The target is the HTH-type transcriptional regulator SarZ, from Eubacteriales.

Target sequence: MRNYYLQINEYVEKLVENIIIHDKKGLVVKGTSLSVIELLILKKLGNVQEKKMYEMIEALNIDRNSFVTYINKLQQKQYIMKRKSRKDKRVQVLSLTEKGKELTAEIVKKEKEMLYSILNDFSFNEEKAILKFLVKLDMLNKEKNRN

Starting minibinder sequence: SEREWRKLSKDEAFFLARISFEIIQQVELVVRNYKNGGPITEEEVRELVREAGELLATFGEMLEAS

A model of the two together, with the target as the first chain:
Amino acid sequence: MRNYYLQINEYVEKLVENIIIHDKKGLVVKGTSLSVIELLILKKLGNVQEKKMYEMIEALNIDRNSFVTYINKLQQKQYIMKRKSRKDKRVQVLSLTEKGKELTAEIVKKEKEMLYSILNDFSFNEEKAILKFLVKLDMLNKEKNRN
Amino acid sequence: SEREWRKLSKDEAFFLARISFEIIQQVELVVRNYKNGGPITEEEVRELVREAGELLATFGEMLEAS
């Protein structure tokens, strides 16, 4: 029997190294370089009219000071807006500008193209197994909210 | 032991590394909920970790080839 756990540790270390290296350079979309966190912020805001800042921090699982730094960069580039909630002025709310919506659409398009390109390297049965795993993972994480 | 993988573009490697990291974070959340007494069984956690390990090992091979 293969010992997949020993192989996992080796490849996890490579994955972390690759993420660090590539995040320093960023992903260039429409002439703008974006870190992983900036990409995730834009995409999460692209699915909603607006989102509370504390919900974003919790979803991304990063410290508040780091999150504020990323938000300030995106706001300075005019991709997002920040305002106080009308219901509770202690709560800050984030949304995309029109420029931010356009950038986010291009990010999603580029990511879909990369996903399809990578999946072409897999057999149909392998793709089905990947999907089944991802659905299970999502389902199991949603179960935590029921207790 | 490894299959031959084509060389990924820089953007493809970035994307694959990012989704791999997201998978790791989501698996960690499932394991944490199990350890905190959540409804998931030990058998479900062990199976999930095994499946994640296989997938991440494959993604690691693809990244190493690039």

Nothing here is measured: the structures are predicted, and each effect on binding is a judgment drawn from how a model scores the interface.

## Variant 1: A17S

A17S, in the binder's first helix, has a positive predicted effect. The alanine only grazes the target's L15, N18 and I19, and serine does the same, so contacts at this position do not explain the gain. Nearby, binder F14 picks up the target's D23 and G26 while letting go of L39, which may reflect a small resettling of the helix. This variant becomes the current lead.

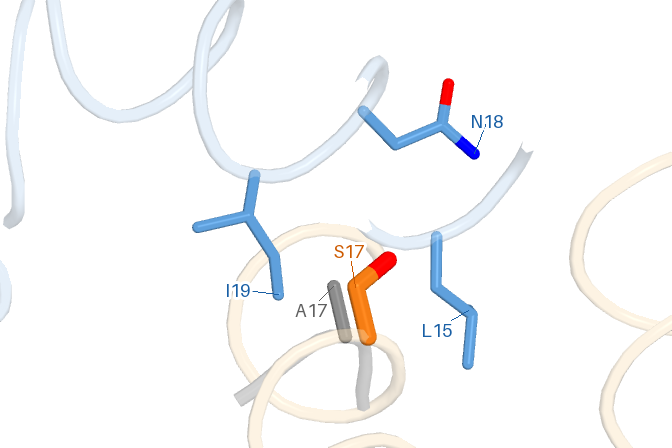
A17S beside target L15, N18 and I19, with the old side chain gray, the new one orange and the target's residues blue. Only one of the repeated predictions is pictured each time, with dashes for its possible hydrogen bonds; only those that persist from model to model count as bonds in the text.

## Variant 2: E12I

E12I, also in the first helix, is far inferior by the score and is dropped. In the current lead, the glutamate lies against target M114 and accepts a hydrogen bond from S117. With isoleucine, the complex cannot be modelled reliably. Its side chain cannot hydrogen-bond, so losing the link to S117 is a plausible cause.

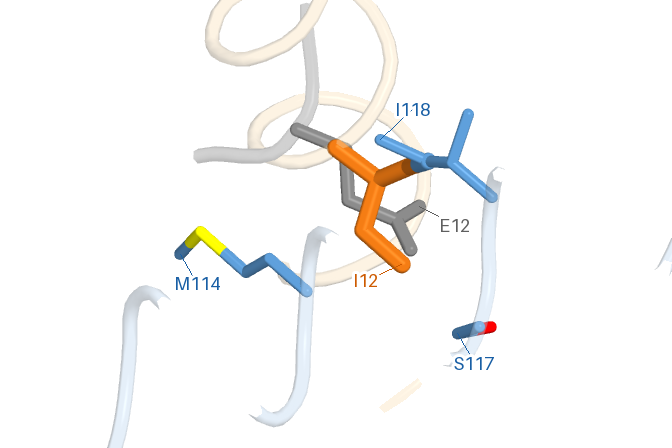
E12I with target M114, S117 and I118.

## Variant 3: E12K

The predicted effect of E12K is negative, and glutamate stays. Lysine still hydrogen-bonds to target S117 but no longer rests on M114. Meanwhile, binder R6 loses its hydrogen bonds to S117 and its packing against D121. A second positive charge near that arginine may be unsettling it, a reminder to check a mutation's neighbours as well.

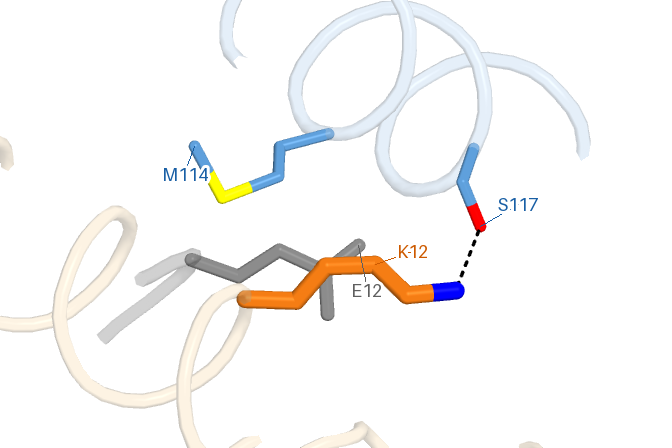
E12K with target M114 and S117.

## Variant 4: F59H

F59H, in the binder's second helix, has a strongly negative predicted effect and is discarded. The phenylalanine sits against target F122, which binder W5, T58 and M62 also contact in the starting design. The histidine variant yields no trustworthy placement on the target. A smaller, more polar ring probably suits this hydrophobic cluster poorly, and it could also disturb the binder's own packing.

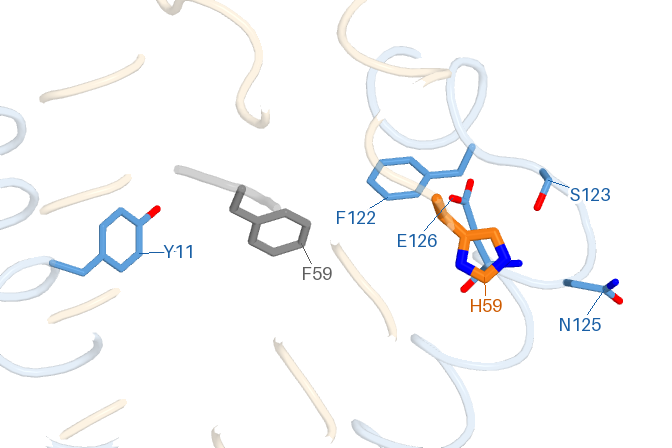
F59H, laid onto the earlier design's pose, with target Y11, F122, S123, N125 and E126.

## Variant 5: E47Y

With E47Y, in the second helix, the predicted effect is neutral. Glutamate only brushes target K136, whereas tyrosine lies against both K136 and F133. The salt bridge to K136 passes from binder E51 to E44, and binder V30 reaches target N141. The extra contact brings no clear benefit, and the current lead keeps E47.

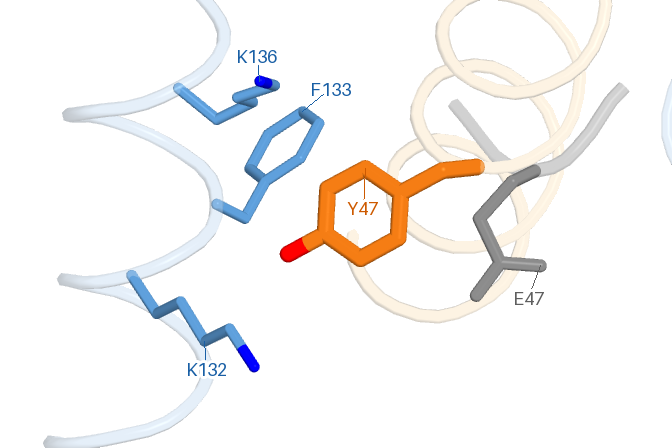
E47Y with target K132, F133 and K136.

## Variant 6: R6F/N33I/L48K

R6F/N33I/L48K is far inferior by the score, and none of its mutations is kept. In the current lead, R6 in the binder's opening loop hydrogen-bonds to target S117 and forms a salt bridge with D121. N33 in the first helix rests on target K144, and L48 in the second nestles among target F133, K136, L137 and L140.

The variant's binding mode is too uncertain to read. Phenylalanine cannot reproduce the arginine's polar bonds, and lysine brings a charge to a largely hydrophobic patch, next to a target lysine. Either could be costly, but the three mutations cannot be judged separately.

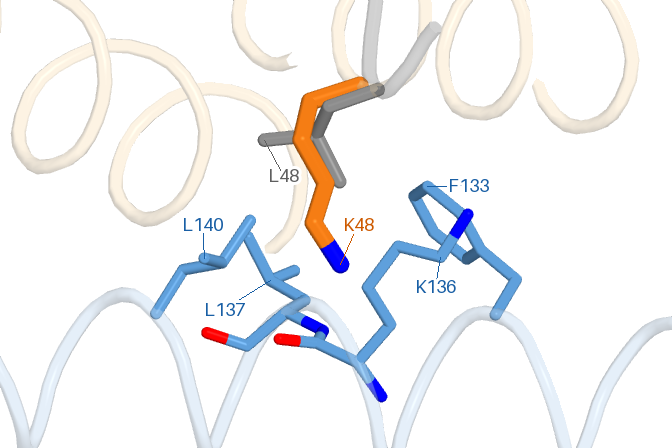
L48K, from the variant laid onto the earlier design's pose, with target F133, K136, L137 and L140.

## Variant 7: R50G

R50G leaves the score about level and is not adopted. The arginine, in the second helix, leans on target Y4, which glycine hardly reaches; elsewhere, binder V30 gains target N141. Since a whole side chain can go without a clear penalty, the contact with Y4 seems to contribute little.

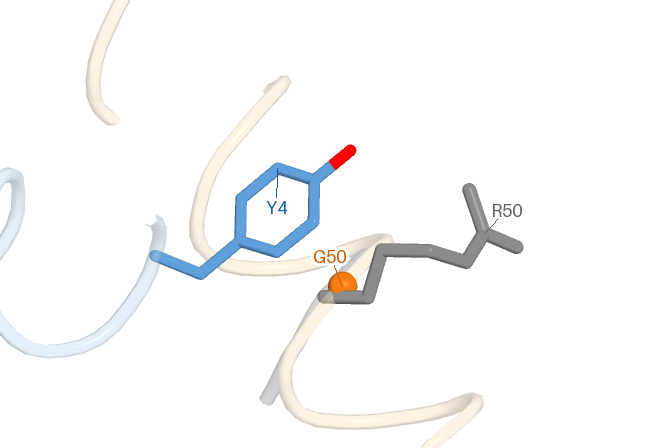
R50G with target Y4.

## Variant 8: R18H/R50E/E64W

For R18H/R50E/E64W, the predicted effect is negative, so the current lead stands. R18, in the first helix, has mixed surroundings: it touches target V36 and forms a salt bridge with E111, but also lies near the positive K43. Histidine instead contacts L39 and L40 and hydrogen-bonds to K43 and E111.

In the second helix, R50E gives up target Y4, and E64W trades a salt bridge with target K14 for glancing contacts. Binder W5 and F59 also lose their packing against target D121 and F122, respectively. These losses may outweigh the histidine's new bonds, though no single mutation can be blamed.

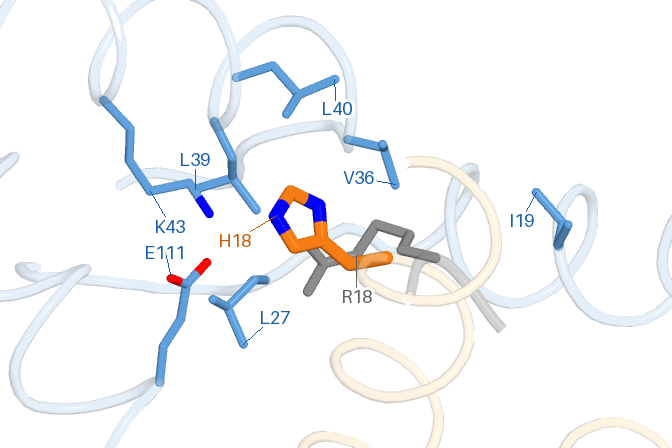
R18H with target I19, L27, V36, L39, L40, K43 and E111.

## Variant 9: E12H

E12H is inferior by the score and is set aside. Like glutamate, histidine contacts target M114 and hydrogen-bonds to S117, and it adds packing against S117, so the contacts do not account for the decline. Taken together, the substitutions here suggest that hydrogen bonding limits the damage, while glutamate's charge or shape supplies something more.

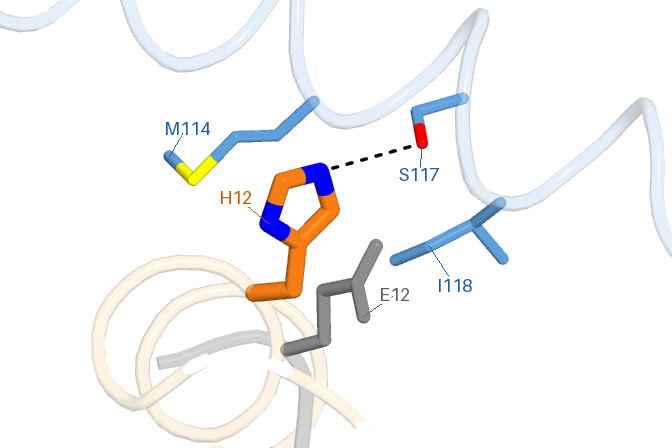
E12H with target M114, S117 and I118.

## Variant 10: R3E/R18L/R46K

R3E/R18L/R46K has a negative predicted effect and is not carried forward. R3, in the opening loop, hydrogen-bonds to the backbone of target D121 and pairs with E126; glutamate there makes no lasting contact. Leucine at binder position 18 keeps target V36 but loses the E111 salt bridge, and R46K in the second helix gives up target M1. Reversing a charge beside two acidic target residues is a likely liability, although this variant does not isolate it.

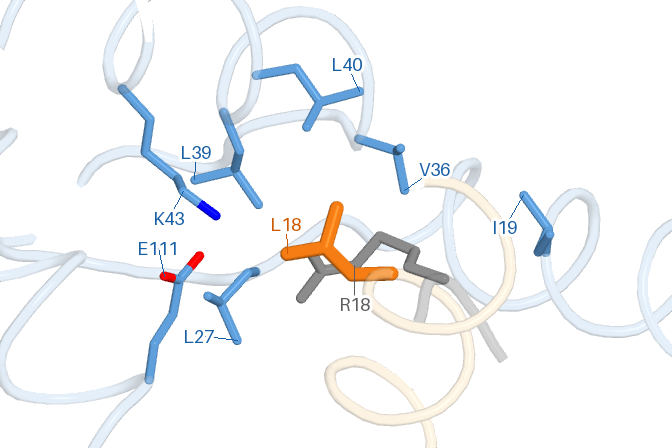
R18L with target I19, L27, V36, L39, L40, K43 and E111.

## Variant 11: K10E

K10E, early in the first helix, is superior by the score. The lysine only skims target H22, and in the starting design it lies close to the like-charged K25. Glutamate settles against H22 and forms a salt bridge with K25, while binder F14 gains target I19 and binder V49 gains target Y4. Replacing a possible repulsion with an attraction is a reasonable explanation. The current lead now carries A17S/K10E.

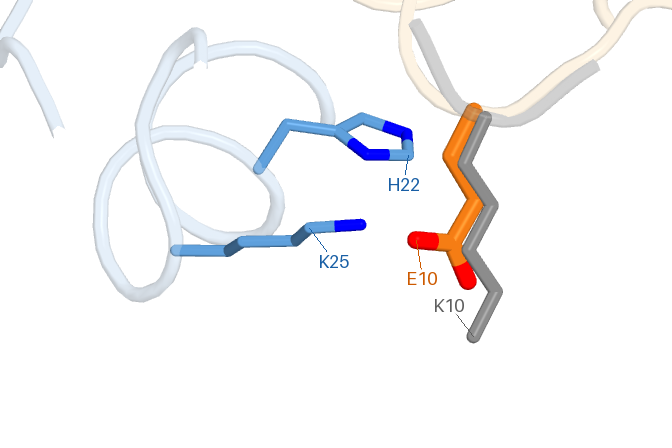
K10E with target H22 and K25.

## Variant 12: R18V

The predicted effect of R18V is roughly neutral, and the current lead is unchanged. Valine gives up the salt bridge to target E111, escapes the charge of K43, and fits against the hydrophobic V36, L39 and L40. The binder shifts: its D11, E12 and A13 gain contacts, while its E10 and F14 leave target H22. The salt bridge thus appears dispensable, perhaps because better packing and relief from repulsion offset its loss.

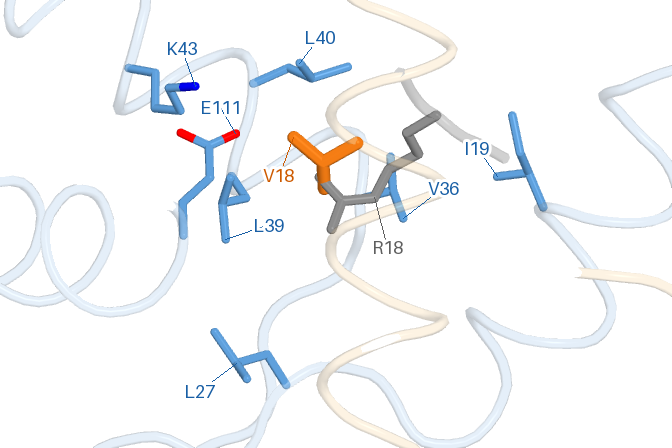
R18V with target I19, L27, V36, L39, L40, K43 and E111.

## Variant 13: S17V

By the score, S17V is inferior, so serine remains. In the current lead it rests on target I19, and valine extends that contact to N18 and H22. Some neighbours gain contacts too, but binder E10 loses target H22 and binder F14 loses target I19 and D23. The branched side chain may be too bulky here, making its own contacts at the expense of others.

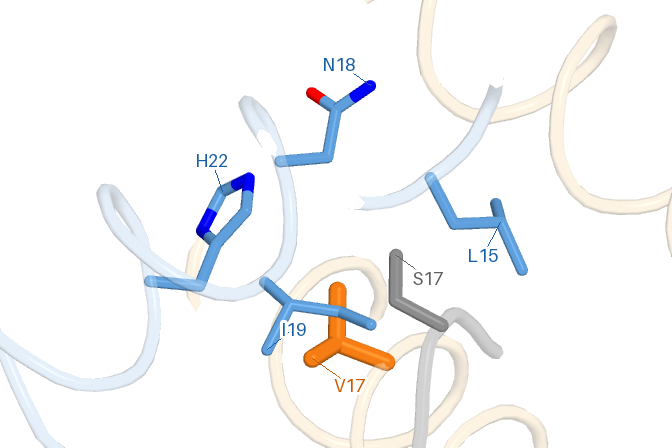
S17V with target L15, N18, I19 and H22.

## Variant 14: L29P

L29P, late in the first helix, makes no clear difference to the score and is not kept. Leucine just grazes target N141, while proline contacts K144. Binder V30, I40 and E44 gain packing, but binder Q26 loses a hydrogen bond to target N141 and binder I23 leaves target L134. The changes may cancel out. Proline usually strains a helix, so this apparent tolerance deserves caution.

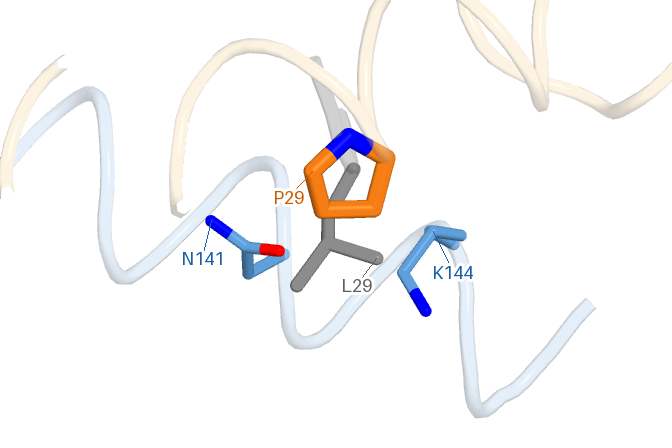
L29P with target N141 and K144.

## Variant 15: E10Q/L29F/A57E

E10Q/L29F/A57E scores about the same as the current lead, which stays in place. Glutamine at binder position 10 loses the salt bridge to target K25 and most of the contact with H22. Phenylalanine at 29 reaches target K144, and glutamate at 57, in the second helix, only brushes target Y4, Q7 and Y11, much as alanine brushes Y11.

Either gains elsewhere compensate for the lost salt bridge, or what matters at position 10 is mainly the absence of a positive charge. This combination cannot distinguish the two.

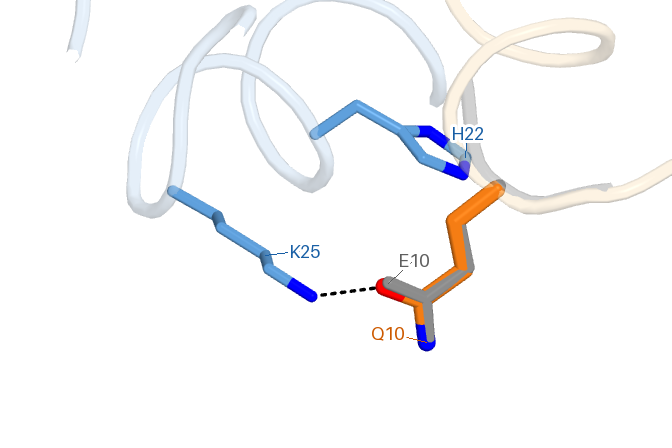
E10Q with target H22 and K25.

## Variant 16: F15V

F15V, in the first helix, has a negative predicted effect and is dropped. The phenylalanine spans target E111, M114, L115 and I118, whereas valine reaches only E111 and M114. Binder D11 gains contacts, but binder W5, E10 and F14 lose some. Both side chains are hydrophobic, so the likely problem is size: valine leaves this surface underfilled.

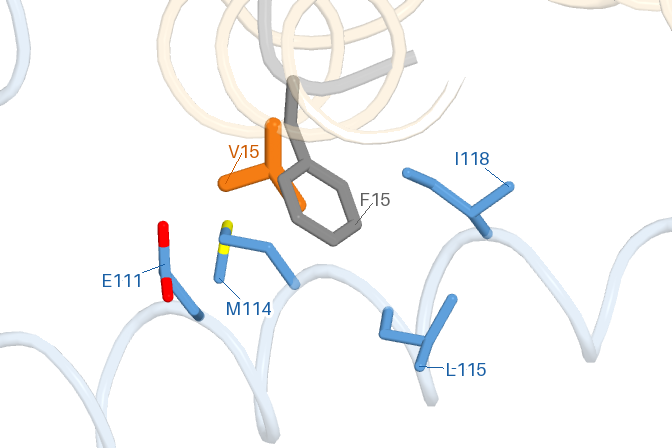
F15V with target E111, M114, L115 and I118.

## Variant 17: V49F

The predicted effect of V49F, in the second helix, is negative, and valine is retained. Valine lies against target Y4, while phenylalanine contacts Y5 instead, and the distant binder F14 loses target G26. The larger ring swaps partners without extending the interface, but these small changes offer no firm explanation.

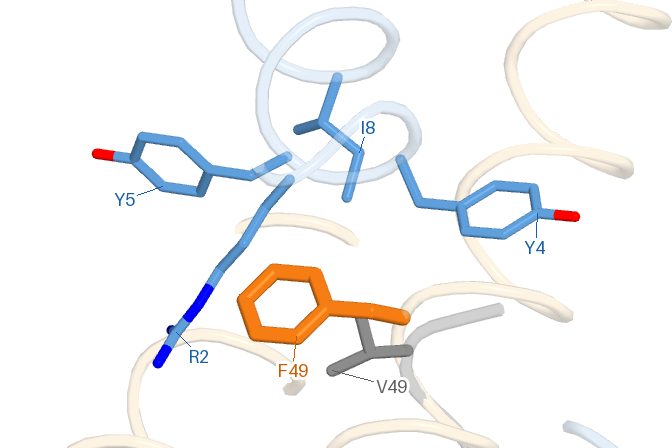
V49F with target R2, Y4, Y5 and I8.

## Variant 18: R18A/E44Q/E61M

R18A/E44Q/E61M is superior by the score and becomes the current lead. Alanine at binder position 18 keeps target V36 and sheds both the E111 salt bridge and the repulsion from K43. In the second helix, neither glutamate has a stable target contact; Q44 only grazes target L140, and M61 remains without a partner.

The binder shifts, bringing its D11 against target K110 and M114 and its E12 against I118, while its E10 and F14 leave H22. A small residue at 18 may let the helix reseat. However, R18V also shifts the binder without improving the score, and R18A is not tested alone, so the credit belongs to the combination.

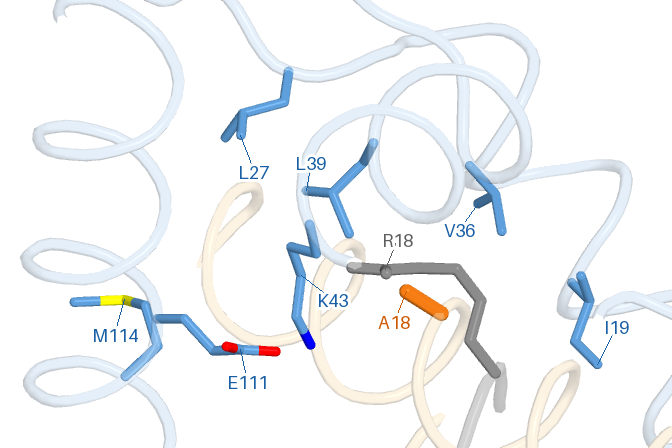
R18A with target I19, L27, V36, L39, K43, E111 and M114.

## Variant 19: L29I/E51I/A57I

L29I/E51I/A57I has a negative predicted effect and is not adopted. Binder L29 now rests on target N61, and isoleucine adds A59. A57I likewise adds target I8 to the existing contact with Y11. E51I keeps target F133 but loses the salt bridge to K136, and binder Q26 loses its backbone hydrogen bond to target N141. The added hydrophobic contact may not repay these polar losses, though the individual effects are unresolved.

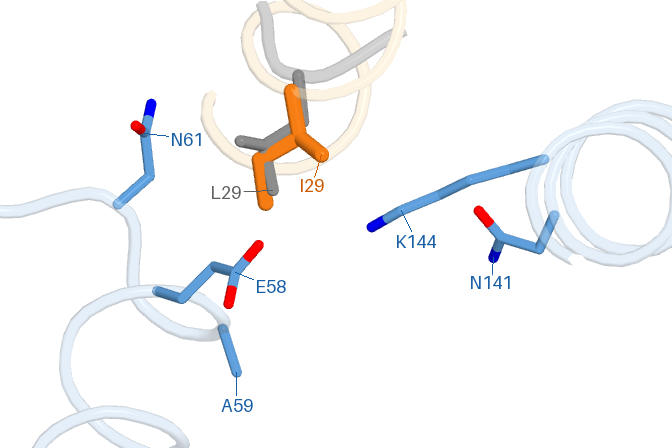
L29I with target E58, A59, N61, N141 and K144.

## The resulting design

The best design overall is variant 18, which carries K10E/A17S/R18A/E44Q/E61M. It is far superior to the starting design by the score, and its interface is predicted with confidence.

Final sequence: SEREWRKLSEDEAFFLSAISFEIIQQVELVVRNYKNGGPITEEQVRELVREAGELLATFGMMLEAS

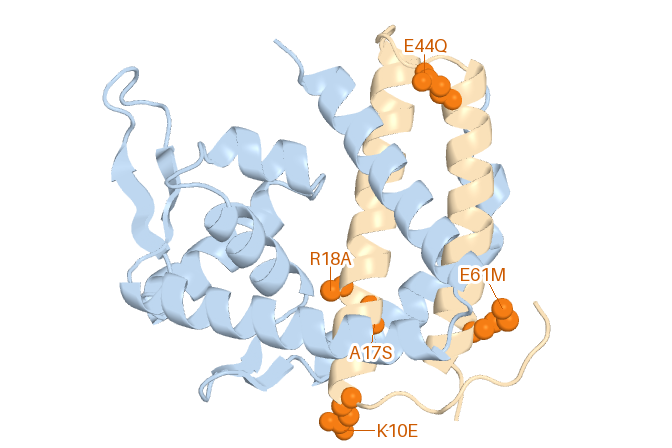
The whole final complex, with the target pale blue, the binder pale orange and the side chains that differ from the start as orange spheres.

## What SarZ wants from a binder

The predictions favor hydrophobic packing from both helices. In the final model, binder F14, F15 and F21 cover a surface that includes target L27, V36, L39, L40 and M114, and position 15 does better with phenylalanine than with valine. Binder I23, V27, V30, L48, A52 and L55 lie along the target helix bearing F133, L137 and L140. Binder W5, T58 and M62 surround target F122. Phenylalanine is also strongly preferred to histidine at binder position 59, although it is not among the final model's direct contacts.

Polar anchors complete the predicted interface. Binder E12 bonds to target S117 and outscores every replacement tried. Binder R3 and R6 pair with target E126 and D121, and binder D11, E22 and E51 with target K110, K44 and K136. Binder Q26 hydrogen-bonds to target N141, and binder Q25, E28 and R32 to target N61. Most of these roles are read from the model rather than tested singly.

The predictions also favor serine at binder position 17 and glutamate over lysine at 10. Alanine suits 18, at least alongside Q44 and M61. They argue against greater bulk at 17 or 49 and against a hydrophobic residue at 12. Less certainly, they warn against replacing the loop arginines, putting a charge at 48, or giving up polar anchors for more hydrophobic contact.